An arginine sat at the heart of the site on Lactococcus lactis subsp. lactis acylphosphatase, between a glycine-rich loop and a tyrosine. A 93-residue minibinder was modelled against this surface and then altered, with each mutant made from the best design so far, called the parent. All structures and binding outcomes here were computational estimates, and none was measured.

Target sequence: MFKVKMIVSGRVQGVGFRYFVIISARELGILGRVWNNDDGTVEILAQTEDEKKLEEFTAIVRGEKSSKGRLSPFAKVTDVKSSPANFPDFTDFNIKY

Starting binder: NNNELTKEEEEIIKKALEAYRKFKKGEISLEELEKELDKLIKEYLKIKGLYTEELFEEVVKIDKVIYDISKMKNDADAKDYMFGVIMEVRKLQ

Predicted starting complex, target first:
Amino acid sequence: MFKVKMIVSGRVQGVGFRYFVIISARELGILGRVWNNDDGTVEILAQTEDEKKLEEFTAIVRGEKSSKGRLSPFAKVTDVKSSPANFPDFTDFNIKY
Amino acid sequence: NNNELTKEEEEIIKKALEAYRKFKKGEISLEELEKELDKLIKEYLKIKGLYTEELFEEVVKIDKVIYDISKMKNDADAKDYMFGVIMEVRKLQ
């Protein structure tokens, strides 16, 4: 089981970015959570048993690879800080409230 | 231009924010906010020449699973809800 936390910076809140993240994660079978932080960043917890799918998902979040042919045209990712993380297993991928 | 909102897209976001702000002020209930958001989406589909009840249900389906309207904290949450619909409708174009 591979688990990472990503902190995404840029124009990423109020522009449909979380929706794009959720659709992209579900397409790849990635489990986890995504939410808006008060500092304007978006935080992602991502887990999978398939390291290649996690690498693909991370590239999509960075804007380096397409998901079903698109990144949200209204979002602009300027930085993604990714690190190994610990969290309880998820069974789906959704917004964290 | 995929990188820009159309006038129709800008209008439904503006009206959704107006409804959301009324809800935050206590001027309308949660049920009234939900009905207004549905109305805006139906109007948008009608403008695009795409409205059927079946298509309306399809384009809001993911948003209604993903988002909890009762937990929206700010304008960004309300915008993200409408962007979800816009992205689904753009897939049909």
């Amino acid at each position: 089981m591979f688990k990472v936390k990503m902190i995404v910076s840029g124009r990423v809140q109020g522009v449909g970015f979380r929706y794009f993240v959720i659709i992209s994660a579900r397409e790849l079978g990635i489990l986890g959570r995504v939410w808006n932080n008060d500092d304007g960043t978006v935080e992602i917890l991502a887990q999978t048993e398939d390291e290649k799918k996690l690498e693909e998902f991370t590239a999509i979040v960075r804007g380096e690879k397409s998901s079903k042919g698109r990144l949200s045209p209204f979002a602009k990712v300027t930085d993604v800080k990714s690190s190994p993380a610990n969290f309880p297993d998820f069974t789906d991928f959704n917004i964290k409230y | 231009n995929n990188n820009e909102l159309t006038k129709e897209e800008e209008e439904i976001i503006k009206k959704a924010l107006e409804a959301y702000r009324k809800f935050k002020k206590g001027e309308i209930s949660l049920e009234e906010l939900e009905k207004e958001l549905d109305k805006l989406i139906k109007e948008y589909l009608k403008i695009k020449g795409l409205y059927t009840e079946e298509l309306f249900e399809e384009v809001v389906k993911i948003d209604k699973v993903i988002y909890d309207i009762s937990k929206m904290k700010n304008d960004a949450d309300a915008k993200d809800y409408m962007f979800g619909v816009i992205m689904e409708v753009r897939k049909l174009q």

In the starting model, that arginine, R18, formed salt bridges with D77 and D80 on the binder's fourth helix, which also lay along the target's Q13 to G16 loop and reached its P73 and F74. The binder's third helix met the tyrosine, Y19, and the loop between these helices touched target I95 and Y97.

## Mutant 1: K73M

K73M replaced a binder loop lysine that had no lasting contact with the target. The predicted verdict was destabilizing for binding, and the starting design remained the parent. Methionine found no steady partner either, so the contacts did not explain the loss.

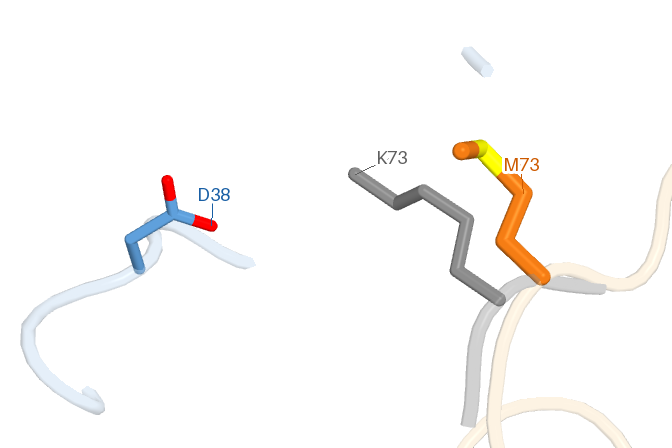
K73M near target D38, with the old side chain in gray, the new one in orange and the target in blue. Only one of the repeated predictions is pictured each time, with dashes for its possible hydrogen bonds; some don't hold up in repeat predictions, and the text doesn't count them.

## Mutant 2: L5Y

Binder L5, in a loop near the N-terminus, rested against target F74. After L5Y, the binder was predicted to hold the target more loosely than the parent did. Tyrosine still met F74, while binder M87 picked up target R70 and binder F83 lost target G14. The larger side chain may have nudged the neighboring packing out of place.

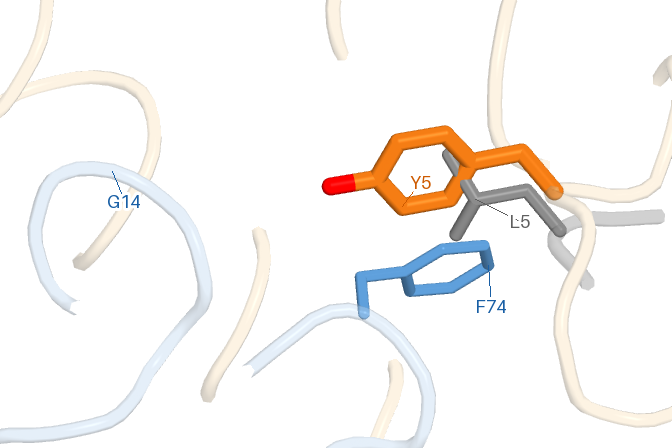
L5Y with target G14 and F74.

## Mutant 3: D77P

D77P put proline into the fourth helix, replacing an aspartate paired with target R18. The computed hold was far looser, and no reliable bound arrangement emerged. Proline removes the negative charge and lacks the backbone NH used in helical hydrogen bonding, so either loss could have contributed.

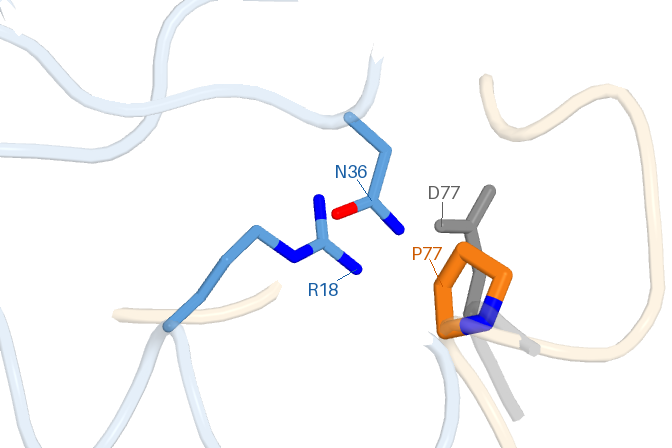
D77P laid onto the parent's pose, with target R18 and N36.

## Mutant 4: D63F

D63F swapped a third-helix aspartate, which only grazed target Y19, for phenylalanine. The prediction came out stabilizing, and this mutant became the parent.

The new ring packed against Y19, probably a better partner for that aromatic surface than a small, charged side chain. Elsewhere, binder M87 gained target G16, F20 and F74, while binder I66 let go of target I22 and binder F83 of target G16. Some of the benefit may have come from this wider resettling.

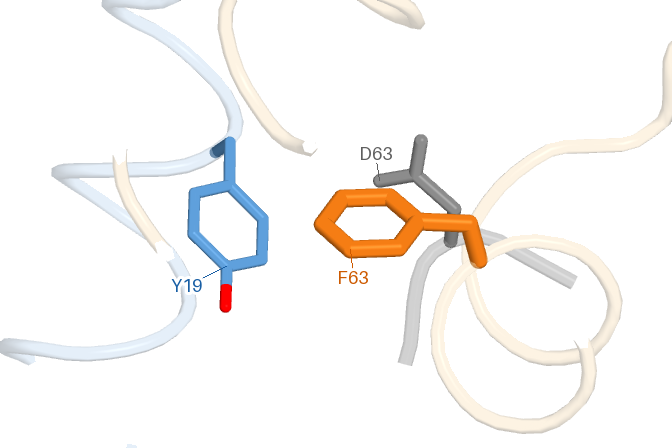
D63F beside target Y19.

## Mutant 5: I66R

One helical turn along, binder I66 also leaned on target Y19. With I66R, the binder was expected to grip far more loosely than the parent, and it could not be placed with confidence. A long, charged arginine was probably a poor replacement for compact hydrocarbon against the tyrosine ring.

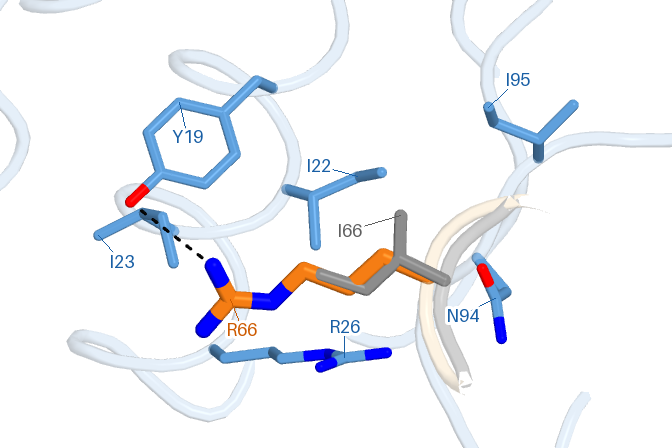
I66R among target Y19, I22, I23, R26, N94 and I95.

## Mutant 6: L5F and Y67R

Two binder loop positions changed together: L5F at the contact with target F74, and Y67R at the contact with target I95. The modelled hold became much looser, with no trustworthy pose to inspect. Extra bulk beside F74 or a charge beside the nonpolar I95 could have been responsible, but the effects could not be separated.

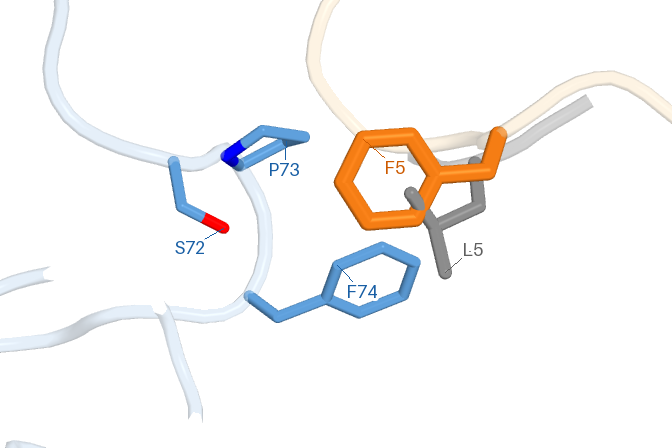
L5F with target S72, P73 and F74.

## Mutant 7: M87V

M87V shortened a fourth-helix methionine that spanned target G16, Y19, F20, P73 and F74. The predicted verdict was neutral for binding, so the parent kept methionine. Valine touched only target S72 and F74, and binder R90 lost its contact with F74. Methionine's broad reach apparently mattered less than it seemed to, with a smaller nonpolar group serving about as well.

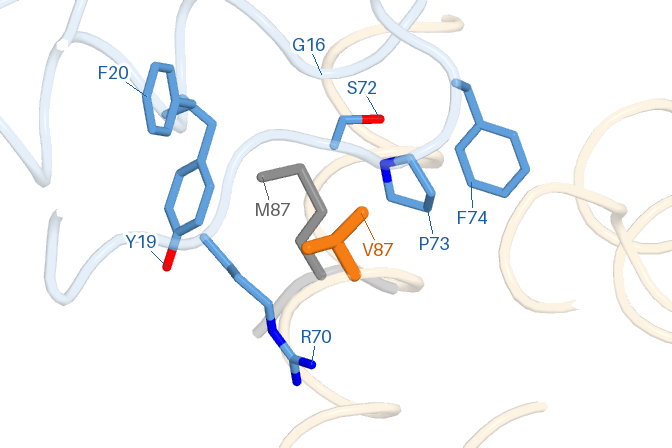
M87V among target G16, Y19, F20, R70, S72, P73 and F74.

## Mutant 8: D77Q

D77Q exchanged the binder aspartate that bridged to target R18 for a neutral amide. Afterward, the binder was computed to hold on far more loosely than the parent, and its position was uncertain. Glutamine suits helices and can form hydrogen bonds, which pointed to the missing negative charge as the likely problem.

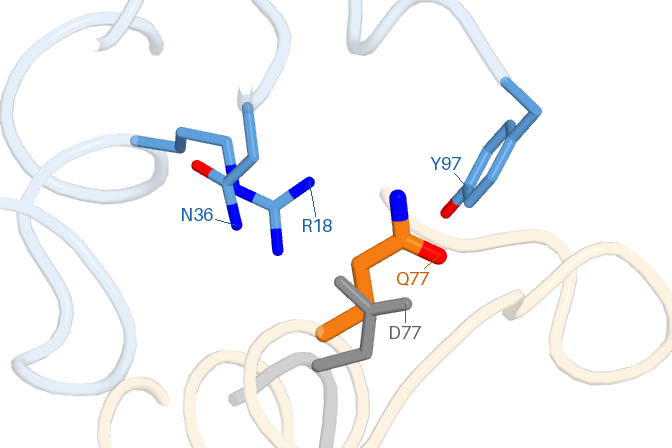
D77Q with target R18, N36 and Y97.

## Mutant 9: L5S and D77Y

L5S trimmed the binder leucine that touched target F74, while D77Y replaced an acidic partner of target R18 with a bulky ring. The predicted effect was a far looser hold, without a dependable model of the complex. Losing the charge may have been enough, given D77Q, although the serine's share remained unknown.

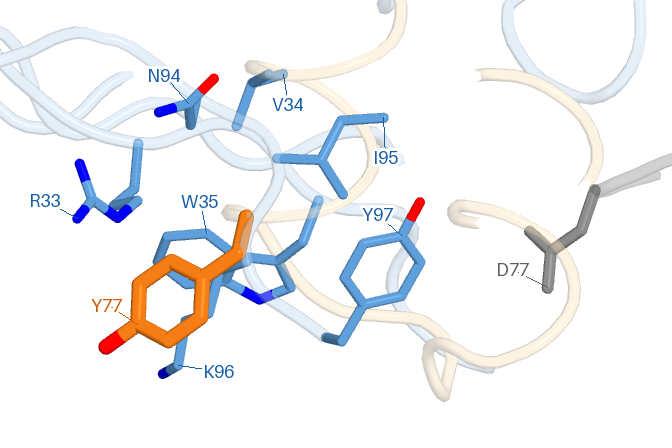
D77Y laid onto the parent's pose, with target R33, V34, W35 and N94 to Y97.

## Mutant 10: F63Y

F63Y added a hydroxyl to the binder ring lying against target Y19. The computed verdict was destabilizing, and phenylalanine stayed. Tyrosine still packed against Y19, and binder F83 even regained target G16, so the contacts offered no clear cause. One possibility was the cost of partly shielding a polar hydroxyl from water.

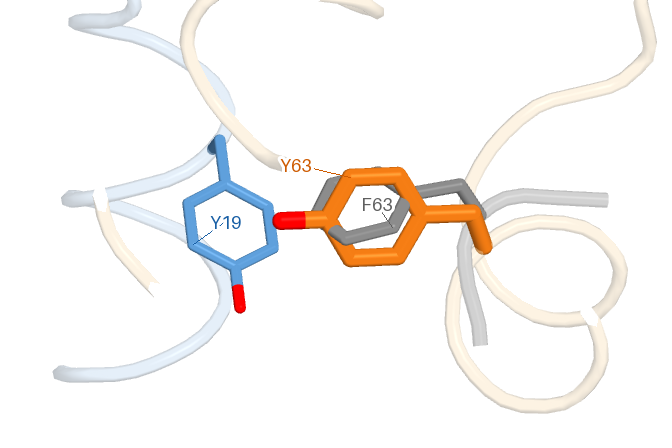
F63Y beside target Y19.

## Mutant 11: F83L

Binder F83, on the fourth helix, lay across target G14, V15 and F74. After F83L, the binder's predicted grip was looser than the parent's. Leucine kept V15 and F74 but missed G14, and binder R90 came away from F74. Because glycine has no side chain, its exposed backbone may have been better covered by a broad, flat ring.

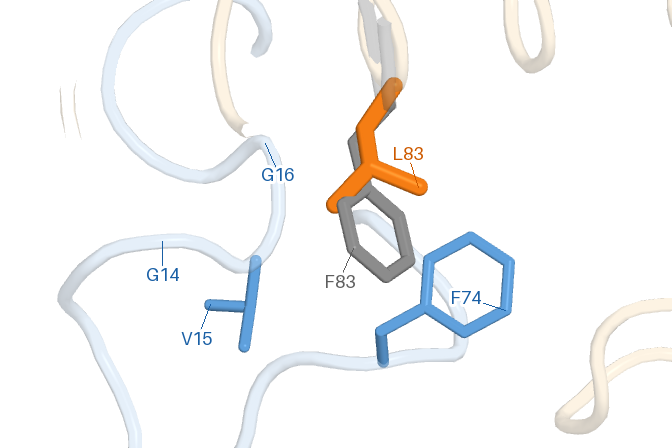
F83L with target G14, V15, G16 and F74.

## Mutant 12: D77E

D77E lengthened the binder acid that formed a salt bridge with target R18. The modelled hold was neither tighter nor looser, and the parent kept aspartate. Glutamate rested against R18 without a defined salt bridge, and binder R90 lost target F74. Set beside proline, glutamine and tyrosine, this suggested that a negative charge near R18 mattered more than exact pairing geometry.

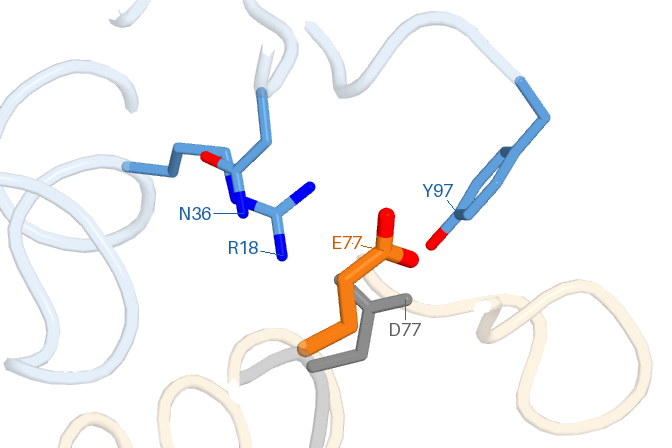
D77E with target R18, N36 and Y97.

## Mutant 13: D80H and K91L

D80H and K91L both altered the fourth helix. Binder D80 had nestled against target G14, hydrogen-bonded to the backbone of G14, V15 and G16, and paired with R18, while binder K91 had touched target R70. Together, the substitutions were predicted to be strongly destabilizing, leaving no convincing pose.

A loop's backbone NH groups and a nearby arginine make a natural cradle for an anion, which histidine cannot supply. That made D80H the likelier culprit, though it was never tested alone.

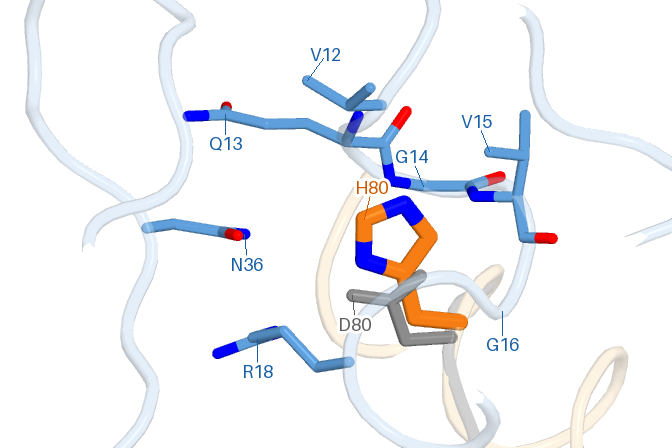
D80H laid onto the parent's pose, with target V12 to G16, R18 and N36.

## Mutant 14: K79F

Binder K79, also on the fourth helix, lay against target G14. With K79F, the binder was expected to hold far more loosely than the parent, and no well-defined complex emerged. The modest original contact did not explain so large a drop. A rigid ring may have crowded the loop where flexible lysine could bend away.

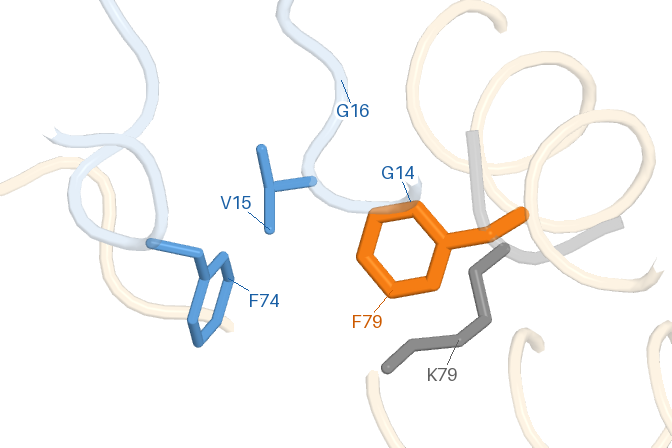
K79F with target G14, V15, G16 and F74.

## Mutant 15: Y67F and K71R

Y67F and K71R changed the binder loop in which Y67 touched target I95 and K71 touched target Y97. The predicted hold was tighter, and both substitutions passed into the new parent.

F67 met target Y19 as well as I95, while R71 stayed against Y97. Dropping the hydroxyl may have let the ring settle between nonpolar surfaces, and arginine's flat guanidinium group can lie well on an aromatic ring. Neither substitution could be credited individually.

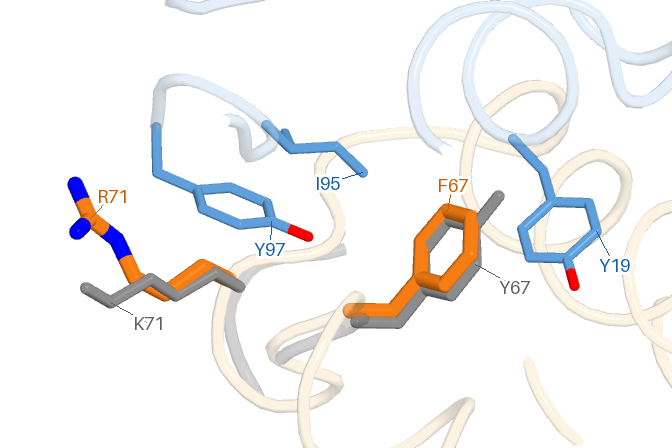
Y67F and K71R with target Y19, I95 and Y97.

## Mutant 16: E88Y

E88Y replaced a fourth-helix glutamate that both hydrogen-bonded to target Y19 and packed against it. The computed verdict was stabilizing, and the substitution was kept.

The new tyrosine only brushed Y19. Meanwhile, binder F83 regained target G16 and binder K91 lost target R70. These contacts did not readily explain the gain, though removing a charge from the edge of an increasingly aromatic patch may have outweighed the lost hydrogen bond.

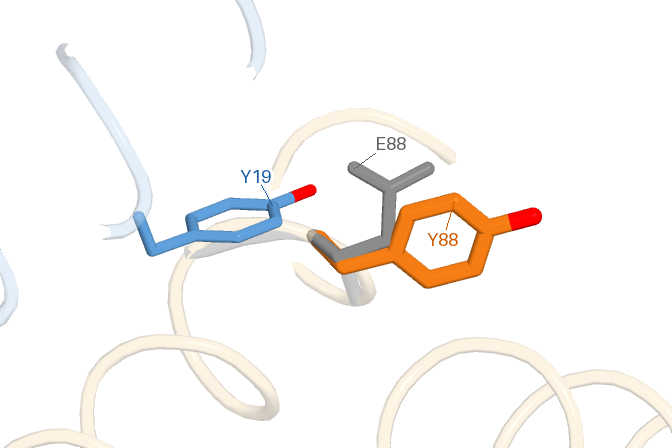
E88Y beside target Y19.

## What the target wanted

The best design carried D63F, Y67F, K71R and E88Y. It was predicted to bind far better than the starting binder, with a confidently modelled interface.

Final binder: NNNELTKEEEEIIKKALEAYRKFKKGEISLEELEKELDKLIKEYLKIKGLYTEELFEEVVKIFKVIFDISRMKNDADAKDYMFGVIMYVRKLQ

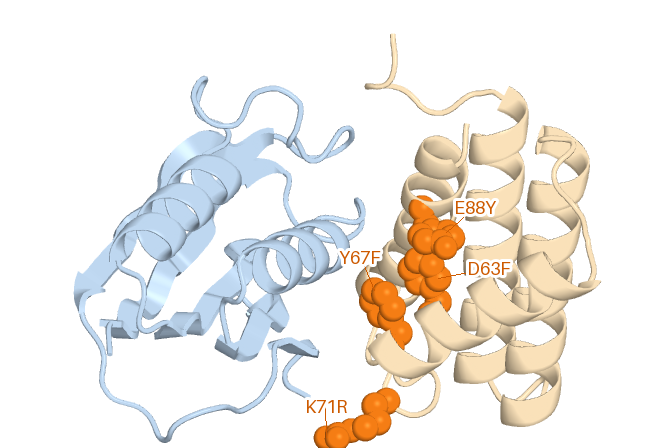
The final complex, with the target in pale blue, the binder in pale orange and the substituted side chains as orange spheres.

The predictions favored acidic side chains facing target R18: aspartate or glutamate at binder position 77, and aspartate at 80, where it also engaged the backbone of the glycine-rich loop. Beside that loop, they preferred lysine to phenylalanine at binder position 79 and phenylalanine to leucine at 83. Against target F74, they favored leucine at binder position 5 and accepted either methionine or valine at 87.

Around target Y19, the predictions favored a nonpolar cluster of binder F63, I66 and F67, with tyrosine rather than glutamate nearby at 88. Binder R71 against target Y97 belonged to the preferred design too, although it was only tried together with F67. The things to avoid, by the same predictions, were losing the negative charge beside R18, putting a bulky ring at binder position 79, and bringing charge or an extra hydroxyl into the cluster around Y19.